# Replacements in a nanobody against a DUF2922 domain-containing protein

Target, a DUF2922 domain-containing protein: MPTTKTLRLTFVTSDNKKASINVPEAAGDLEEVQVRDAMDKIANANVFERKGVDLYTKAQSAQYIERTTTSVFNDSKSM

Starting nanobody, numbered sequentially along the chain: EVQLVESGGGLVQAGGSLRLSCVASGISIEFNKMAWYRQPPGNERDWVATIVGSLIGYADSVKGRFTVSRDNAKNTLYLQMNSLEPEDTATYYCWDGYYEIWGQGTLVTVSS

Backbone model:
């Protein structure tokens, strides 16, 4: 069963919305302090902006996201 | 203006090691999401590894053999490749996710 695991870092934007950075296949045993430190450094740098909005102003949350895909139907003839 | 330049590729025997460099100019890479990709001859470009600050993820096919690191003083991203196999033969590309730019690639050939 194919399973993927991504670490999603979520920040507050300067217009009080959310922006995320995904780290695919990140180590699954990272401690809160390691992740917070990485996110705080990104926020303190405050160099990322799009369309007049600073994207990563403050760390808000981080979560591992696992996706498992189970095929119900696949008519690909290239198999 | 803004460039990524890969180097360090070459011909190496199976079981050997190479260290690739990606030198960035016109941008700072310290906090950017950056990645290594590779394109085997005649195939599509495959993801190898991603780095965001100190956080790193690796494709299963390279875990334990490849290591990403960054030297912020030299504005350079590295890919240390150990225990190379013929299947690792590819052109390796550096990518910056904030500026959405690619380097021109460096060829790695692993012979048995």
């Amino acid at each position: 069963m194919p399973t993927t695991k991504t670490l999603r870092l979520t920040f507050v934007t300067s217009d009080n919305k959310k922006a995320s950075i995904n780290v695919p296949e990140a180590a699954g045993d990272l401690e809160e302090v390691q992740v917070r430190d990485a996110m705080d450094k990104i926020a303190n740098a405050n160099v990322f902006e799009r369309k007049g909005v600073d994207l990563y102003t403050k760390a808000q949350s981080a979560q591992y996201i696992e996706r498992t895909t189970t095929s119900v139907f696949n008519d690909s003839k290239s198999m | 203006e803004v460039q990524l330049v890969e180097s360090g590729g070459g011909l190496v025997q199976a079981g050997g090691s190479l260290r690739l460099s990606c030198v960035a100019s016109g941008i700072s890479i310290e906090f950017n999401k950056m990645a290594w990709y590779r394109q085997p001859p005649g195939n599509e470009r495959d993801w190898v590894a991603t780095i965001v600050g100190s956080l790193i993820g690796y494709a299963d096919s390279v875990k334990g053999r490849f290591t990403v690191s960054r030297d912020n003083a030299k504005n350079t991203l590295y890919l240390q490749m150990n225990s190379l196999e013929p299947e690792d033969t590819a052109t390796y590309y550096c990518w910056d996710g904030y500026y959405e730019i690619w380097g021109q690639g460096t060829l790695v050939t692993v012979s048995s």

All structures and outcomes described here were computed, with each design judged at its predicted interface, and none was measured.

## 1. G57S

The CDR2 replacement G57S gave a poorer predicted binder than the starting design, which remained the running best. Glycine had only grazed target V23, P24, E25 and A26. Serine made a hydrogen bond to the backbone of target P24, but binder K63 lost its salt bridge with target E25, which may have outweighed the gain.

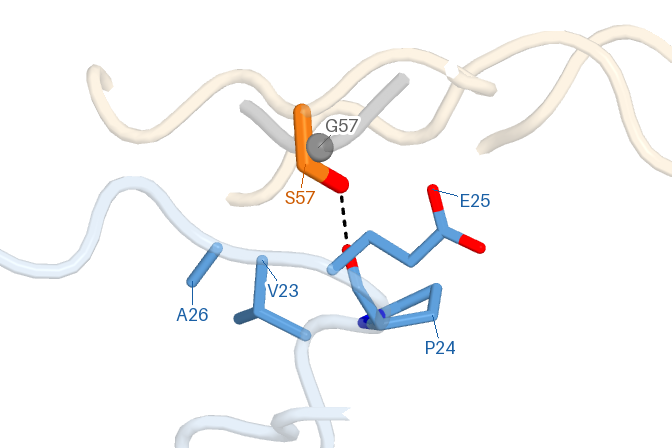
G57S beside target V23, P24, E25 and A26, with the old side chain in gray, the new one in orange and target residues in blue. Only one of the repeated predictions is pictured each time, with dashes for its possible hydrogen bonds; the text goes by what most predictions agree on, which may be fewer bonds.

## 2. F31K

F31K, in CDR1, was predicted to be severely damaging and was dropped. Phenylalanine had rested against target K41, I42 and A45 on a helix, and F48 in a loop. The mutant could not be placed reliably on the target. A positive charge probably suited this largely nonpolar patch poorly, especially beside target K41.

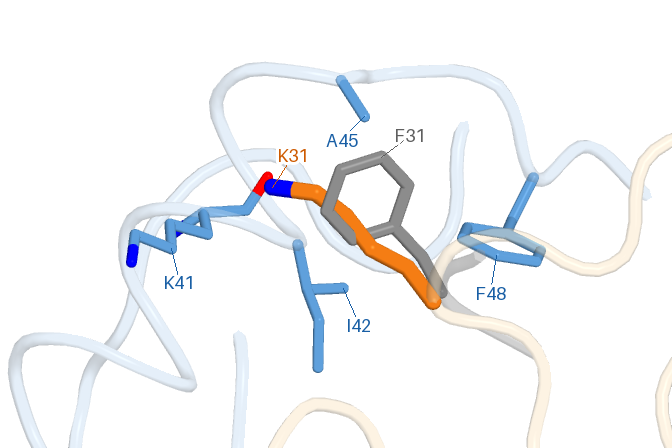
F31K laid onto the earlier design's pose, with target K41, I42, A45 and F48.

## 3. F31L

With F31L the modelled interface improved, and this mutant became the running best. Leucine kept the contacts with target K41, I42 and F48 while giving up A45. Elsewhere, binder E100 gained a salt bridge with target R50. A smaller hydrophobic side chain may have fitted the patch more comfortably, though the new charge pair could also have contributed.

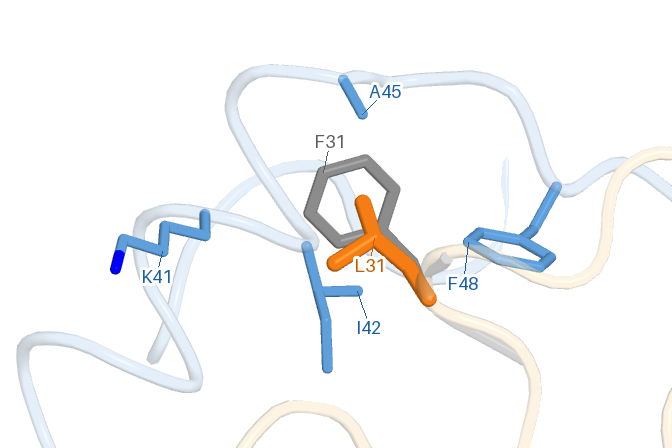
F31L among target K41, I42, A45 and F48.

## 4. T50H

Predicted affinity was far lower with T50H in CDR2, so threonine stayed. It had sat against target P24, whereas the histidine mutant had no dependable binding orientation. There were thus no new contacts to read, but the larger, polar ring may have been hard to accommodate beside the proline.

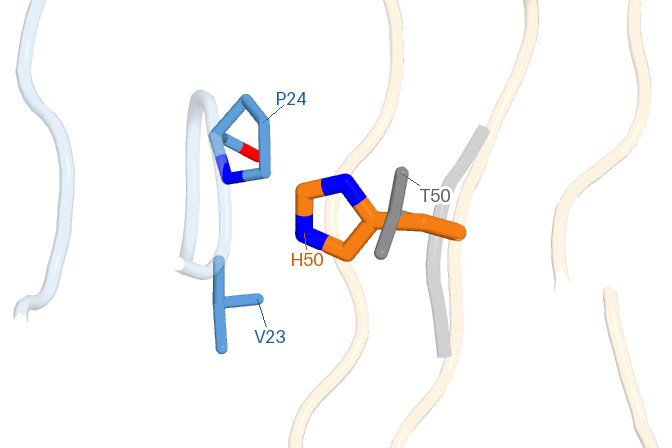
T50H superimposed on the earlier design's pose, near target V23 and P24.

## 5. Y98W

The CDR3 replacement Y98W was predicted to be advantageous and joined F31L in the running best. Tyrosine had lain against target F48 and R50 and formed a hydrogen bond to the backbone of E49. Tryptophan gave up that bond, kept its own backbone hydrogen bond to target R50, and spread across target F48, E49, R50, L55 and Y56. The broader ring apparently covered enough of this loop surface to offset other losses too: the contact of binder N32 with target F48, and the salt bridge from binder E100 to target R50.

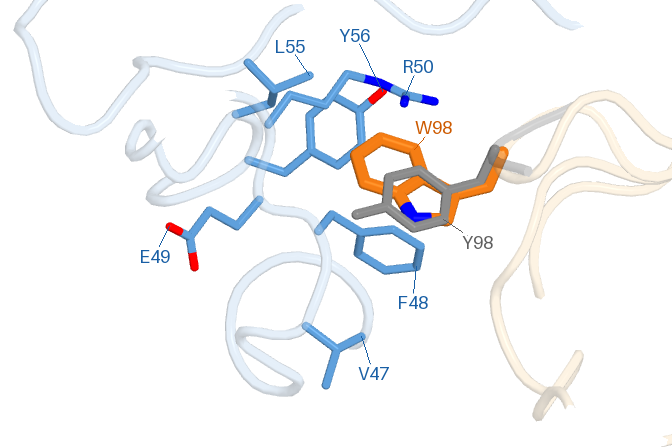
Y98W with target V47, F48, E49, R50, L55 and Y56.

## 6. S54T

S54T, in CDR2, left predicted affinity about the same and was not carried forward. Serine and threonine both merely brushed target A38, so the added methyl group seemed to find little to engage.

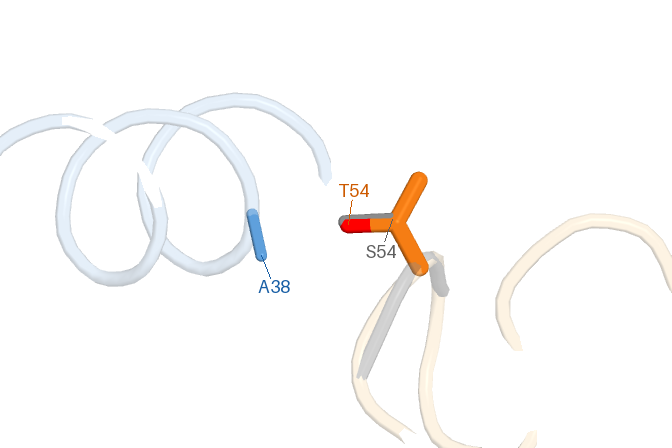
S54T next to target A38.

## 7. L31A

The L31A mutant was expected to be a weaker binder, and leucine was retained. Alanine still reached target I42 and F48 but no longer met K41. Although leucine had outperformed phenylalanine, shrinking further to a methyl group probably left the patch underfilled.

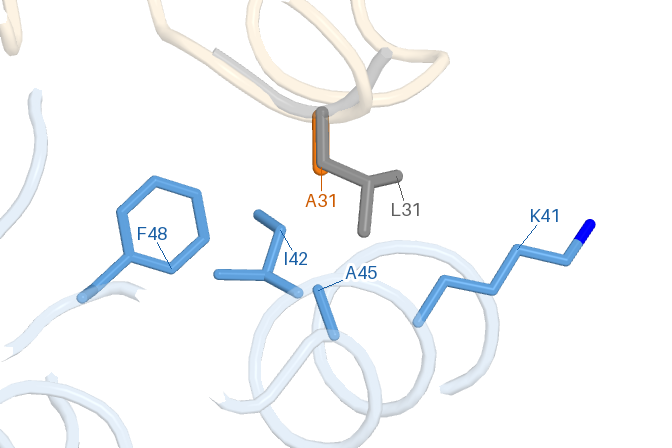
L31A facing target K41, I42, A45 and F48.

## 8. L55E

The modelled interface deteriorated sharply with L55E in the binder's CDR2, and the mutant was set aside. Leucine had nestled against target L9 on a strand and A38 on a helix. With glutamate, no trustworthy complex emerged. Burying a carboxylate between these nonpolar residues would probably have stripped it of water without supplying a partner.

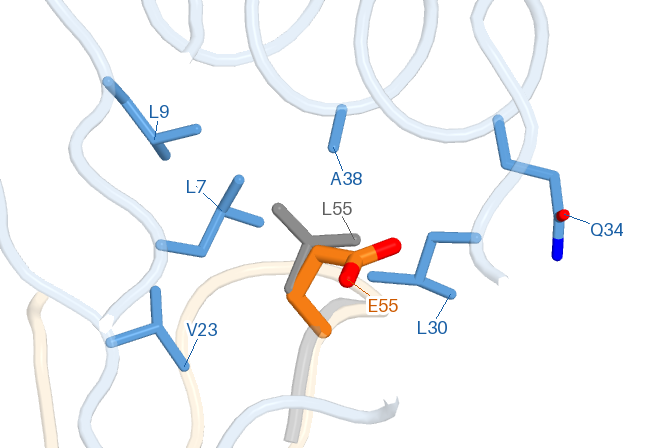
Binder L55E overlaid on the earlier design's pose, with target L7, L9, V23, L30, Q34 and A38.

## 9. G97D

G97D, in CDR3, was predicted to be tolerated but brought no clear gain, so the running best stood. Glycine had made glancing contact with target R50, while aspartate held no consistent contact with the target. Placing an acid near that arginine was not enough to create a salt bridge.

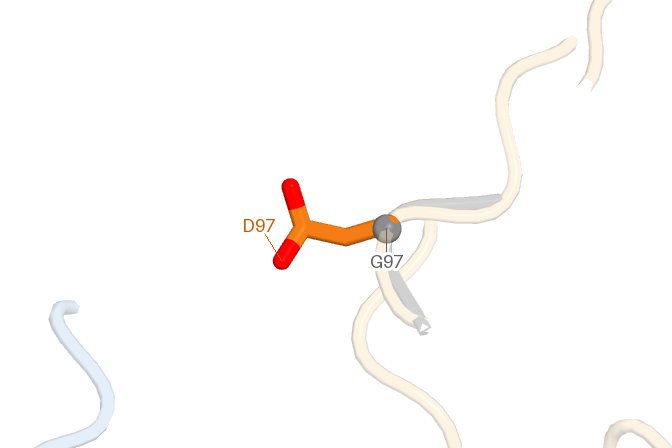
G97D, with no target residue close enough to be drawn.

## 10. T50Y

T50Y produced a much poorer predicted binder and was discarded. Tyrosine lay against target P24 as threonine had, but binder K33 lost its packing with target I21. Together with the histidine result, this suggested too little room for a ring, although the contact change alone hardly explained so large a drop.

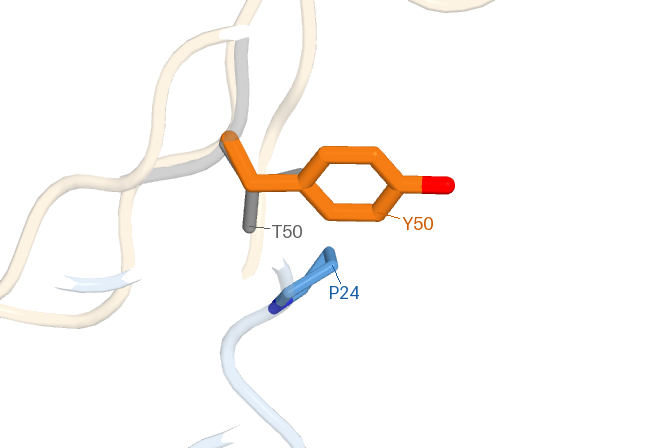
T50Y beside target P24.

## 11. L31D

Predicted affinity was much lower for L31D, and the running best kept its leucine. That residue had contacted target K41, I42 and F48, whereas the aspartate mutant could not be positioned with any certainty. Charges of both signs had now fared badly here, which implied that the site favored nonpolar packing despite the nearby target lysine.

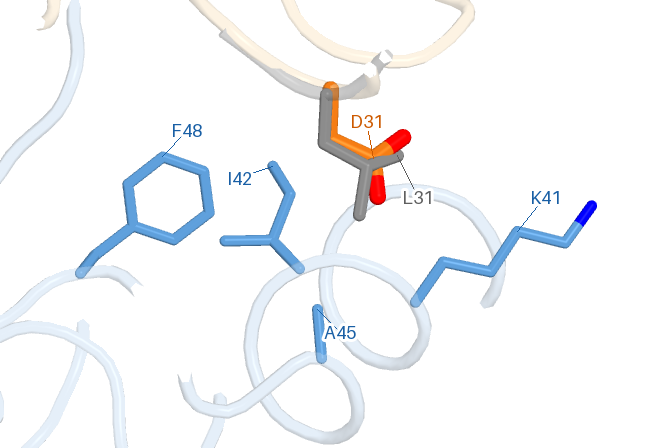
L31D laid onto the earlier design's pose, among target K41, I42, A45 and F48.

## 12. I56M

The modelled interface was essentially unchanged by I56M in CDR2, which was not adopted. Like isoleucine, methionine only skimmed target V23, E25, A26 and A27. Exchanging one hydrophobic chain for a more flexible one seemed to matter little at such a loose contact.

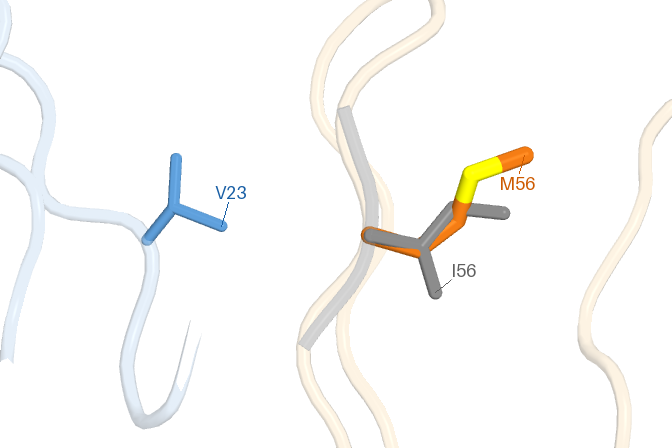
I56M near target V23.

## 13. G53V

The CDR2 mutant G53V was expected to be a stronger binder and became the running best, retaining F31L and Y98W. Glycine had made no lasting contact, while valine settled against A38 and I42 on the target helix. Binder L31 lost its own contact with target I42. Valine appeared to take over that surface and fill nonpolar space that glycine had left empty.

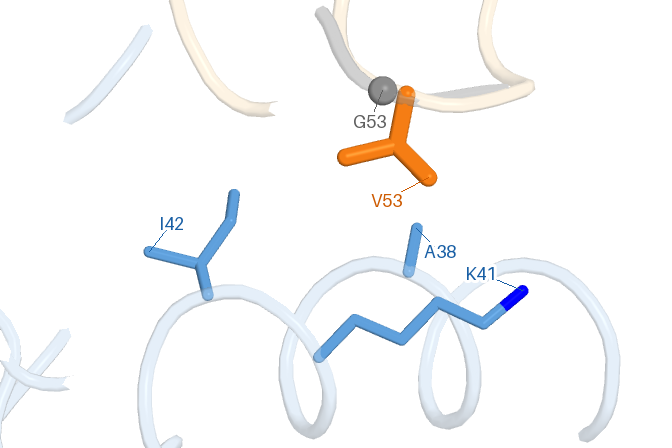
G53V with target A38, K41 and I42.

## 14. T50I

T50I was predicted to be damaging and was not kept. Isoleucine preserved threonine's contact with target P24, but binder K33 lost its hydrogen bond to the backbone of target N22. Isoleucine shares threonine's branching, so its extra bulk or its lack of a hydroxyl may have disturbed that polar contact.

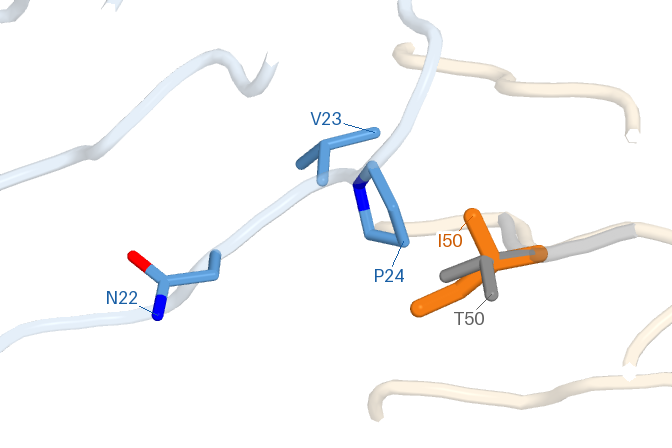
T50I alongside target N22, V23 and P24.

## 15. I56Y

With I56Y, predicted affinity was lower, and isoleucine stayed. In place of isoleucine's faint contacts, tyrosine leaned on target A27, and their backbones formed a hydrogen bond. Binder L55 also gained contacts with target L30 and Q34, but binder W98 lost target Y56. The gains around CDR2 may have come at the expense of the fit around CDR3.

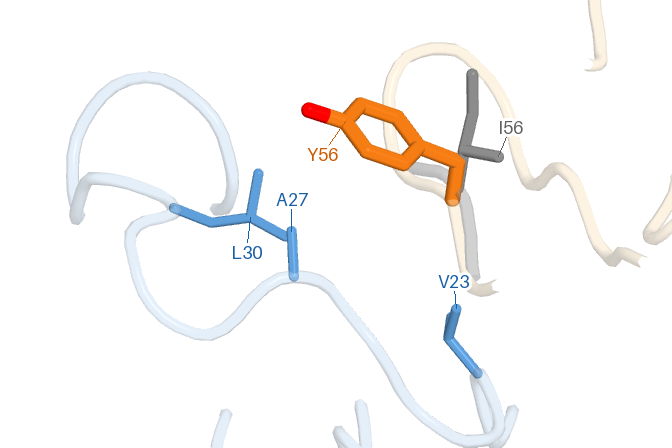
Binder I56Y with target V23, A27 and L30.

## 16. N32I

N32I, in CDR1, made neither a better nor a poorer predicted binder, leaving the running best as it was. Asparagine had scarcely reached target F48, whereas isoleucine packed against it. The contacts did not explain why this added hydrophobic packing brought no benefit.

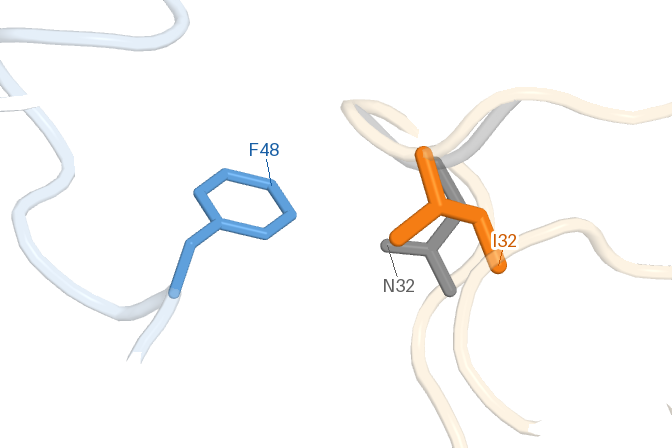
N32I next to target F48.

## 17. T50L

The modelled interface deteriorated with T50L, and threonine was again retained. Leucine reached target V23 as well as P24. However, binder K33 lost its hydrogen bond to the target N22 backbone, as it had with isoleucine, and binder W98 lost target Y56. Every replacement tried here was larger than threonine, which suggested that added bulk unsettled other parts of the interface.

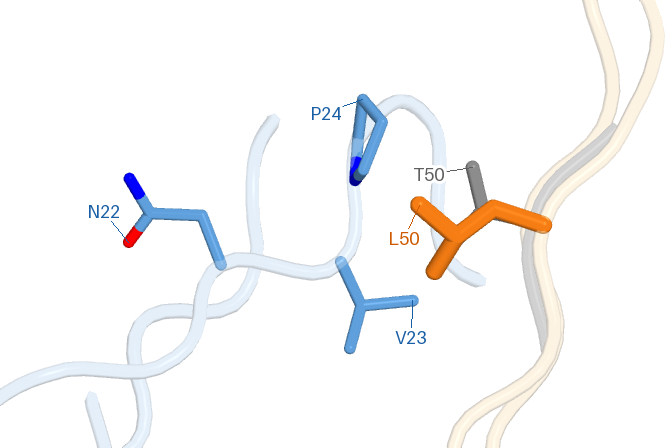
T50L beside target N22, V23 and P24.

## 18. G57N

The G57N mutant was expected to be a far weaker binder and was rejected. Where glycine had only lightly met the target loop, asparagine pressed against P24 and E25, making hydrogen bonds to E25 and the backbone of P24. Binder N32, V53 and L55 also gained contacts with target F48, K41 and Q34, respectively. These gains did not account for the outcome; strain or the cost of burying a polar amide may have played a part.

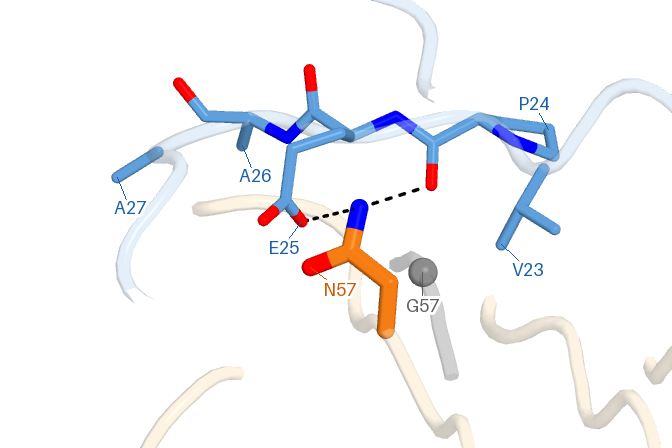
G57N with target V23, P24, E25, A26 and A27.

## 19. G57A

G57A lowered predicted affinity, so glycine remained. Alanine turned a marginal contact with target A26 into packing, binder N32 gained target F48, and binder L55 gained target L30 and Q34. Again the contacts offered no explanation. Since serine, asparagine and alanine had all fallen short, the position may have depended on glycine's minimal size or its backbone freedom.

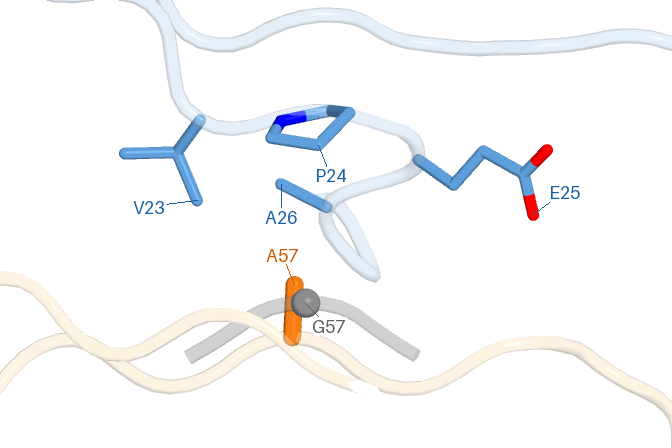
G57A near target V23, P24, E25 and A26.

## The final design

The best design overall carried F31L, G53V and Y98W. It was a far better predicted binder than the starting nanobody, and its interface was modelled with confidence.

Final sequence: EVQLVESGGGLVQAGGSLRLSCVASGISIELNKMAWYRQPPGNERDWVATIVVSLIGYADSVKGRFTVSRDNAKNTLYLQMNSLEPEDTATYYCWDGWYEIWGQGTLVTVSS

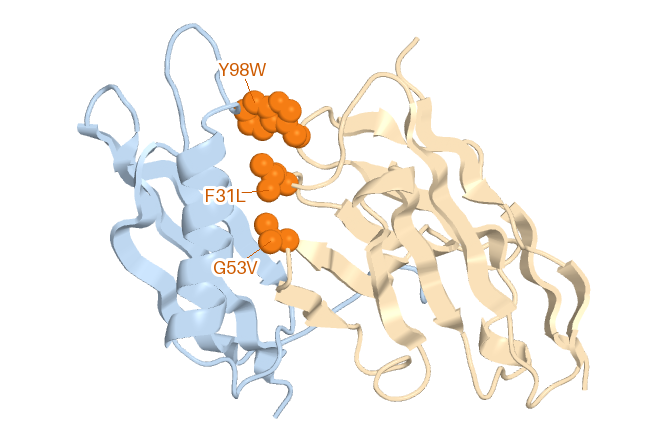
The whole final complex, with the target in pale blue, the binder in pale orange and the side chains that differ from the start as orange spheres.

## What the predictions favored against this target

The predictions favored hydrophobic side chains sized to their sites. Along the target helix, these were a medium-sized leucine at binder position 31, against target K41 and the loop residue F48, and a compact valine at 53, against target A38 and I42. The binder's leucine at 55 added contacts with target L9, V35 and A38. At binder position 98, the broad ring of tryptophan was preferred to tyrosine, covering target F48, E49, R50, L55 and Y56 while its backbone bonded to R50.

The rest of the interface was inherited from the start. Binder W47 lay against target P24 and E25, the small T50 against target P24, and V52 against target I21 and V23. Binder K33 supplied a hydrogen bond to the target N22 backbone, and binder K63 a salt bridge to target E25, which also lay near the like charge of binder D60. Of these binder residues only T50 was varied, so the preferences of the others remained untested.

The predictions disfavored either charge at binder position 31, an acid at 55, larger residues than threonine at 50, tyrosine at 56 and every replacement tried for glycine at 57. Alanine appeared too small at 31, while the replacements at 32, 54 and 97, and methionine at 56, made little difference. Extra contacts alone were a poor guide: the favored designs fitted the target's nonpolar surfaces while keeping small residues at binder positions 50 and 57, beside the loop around target P24.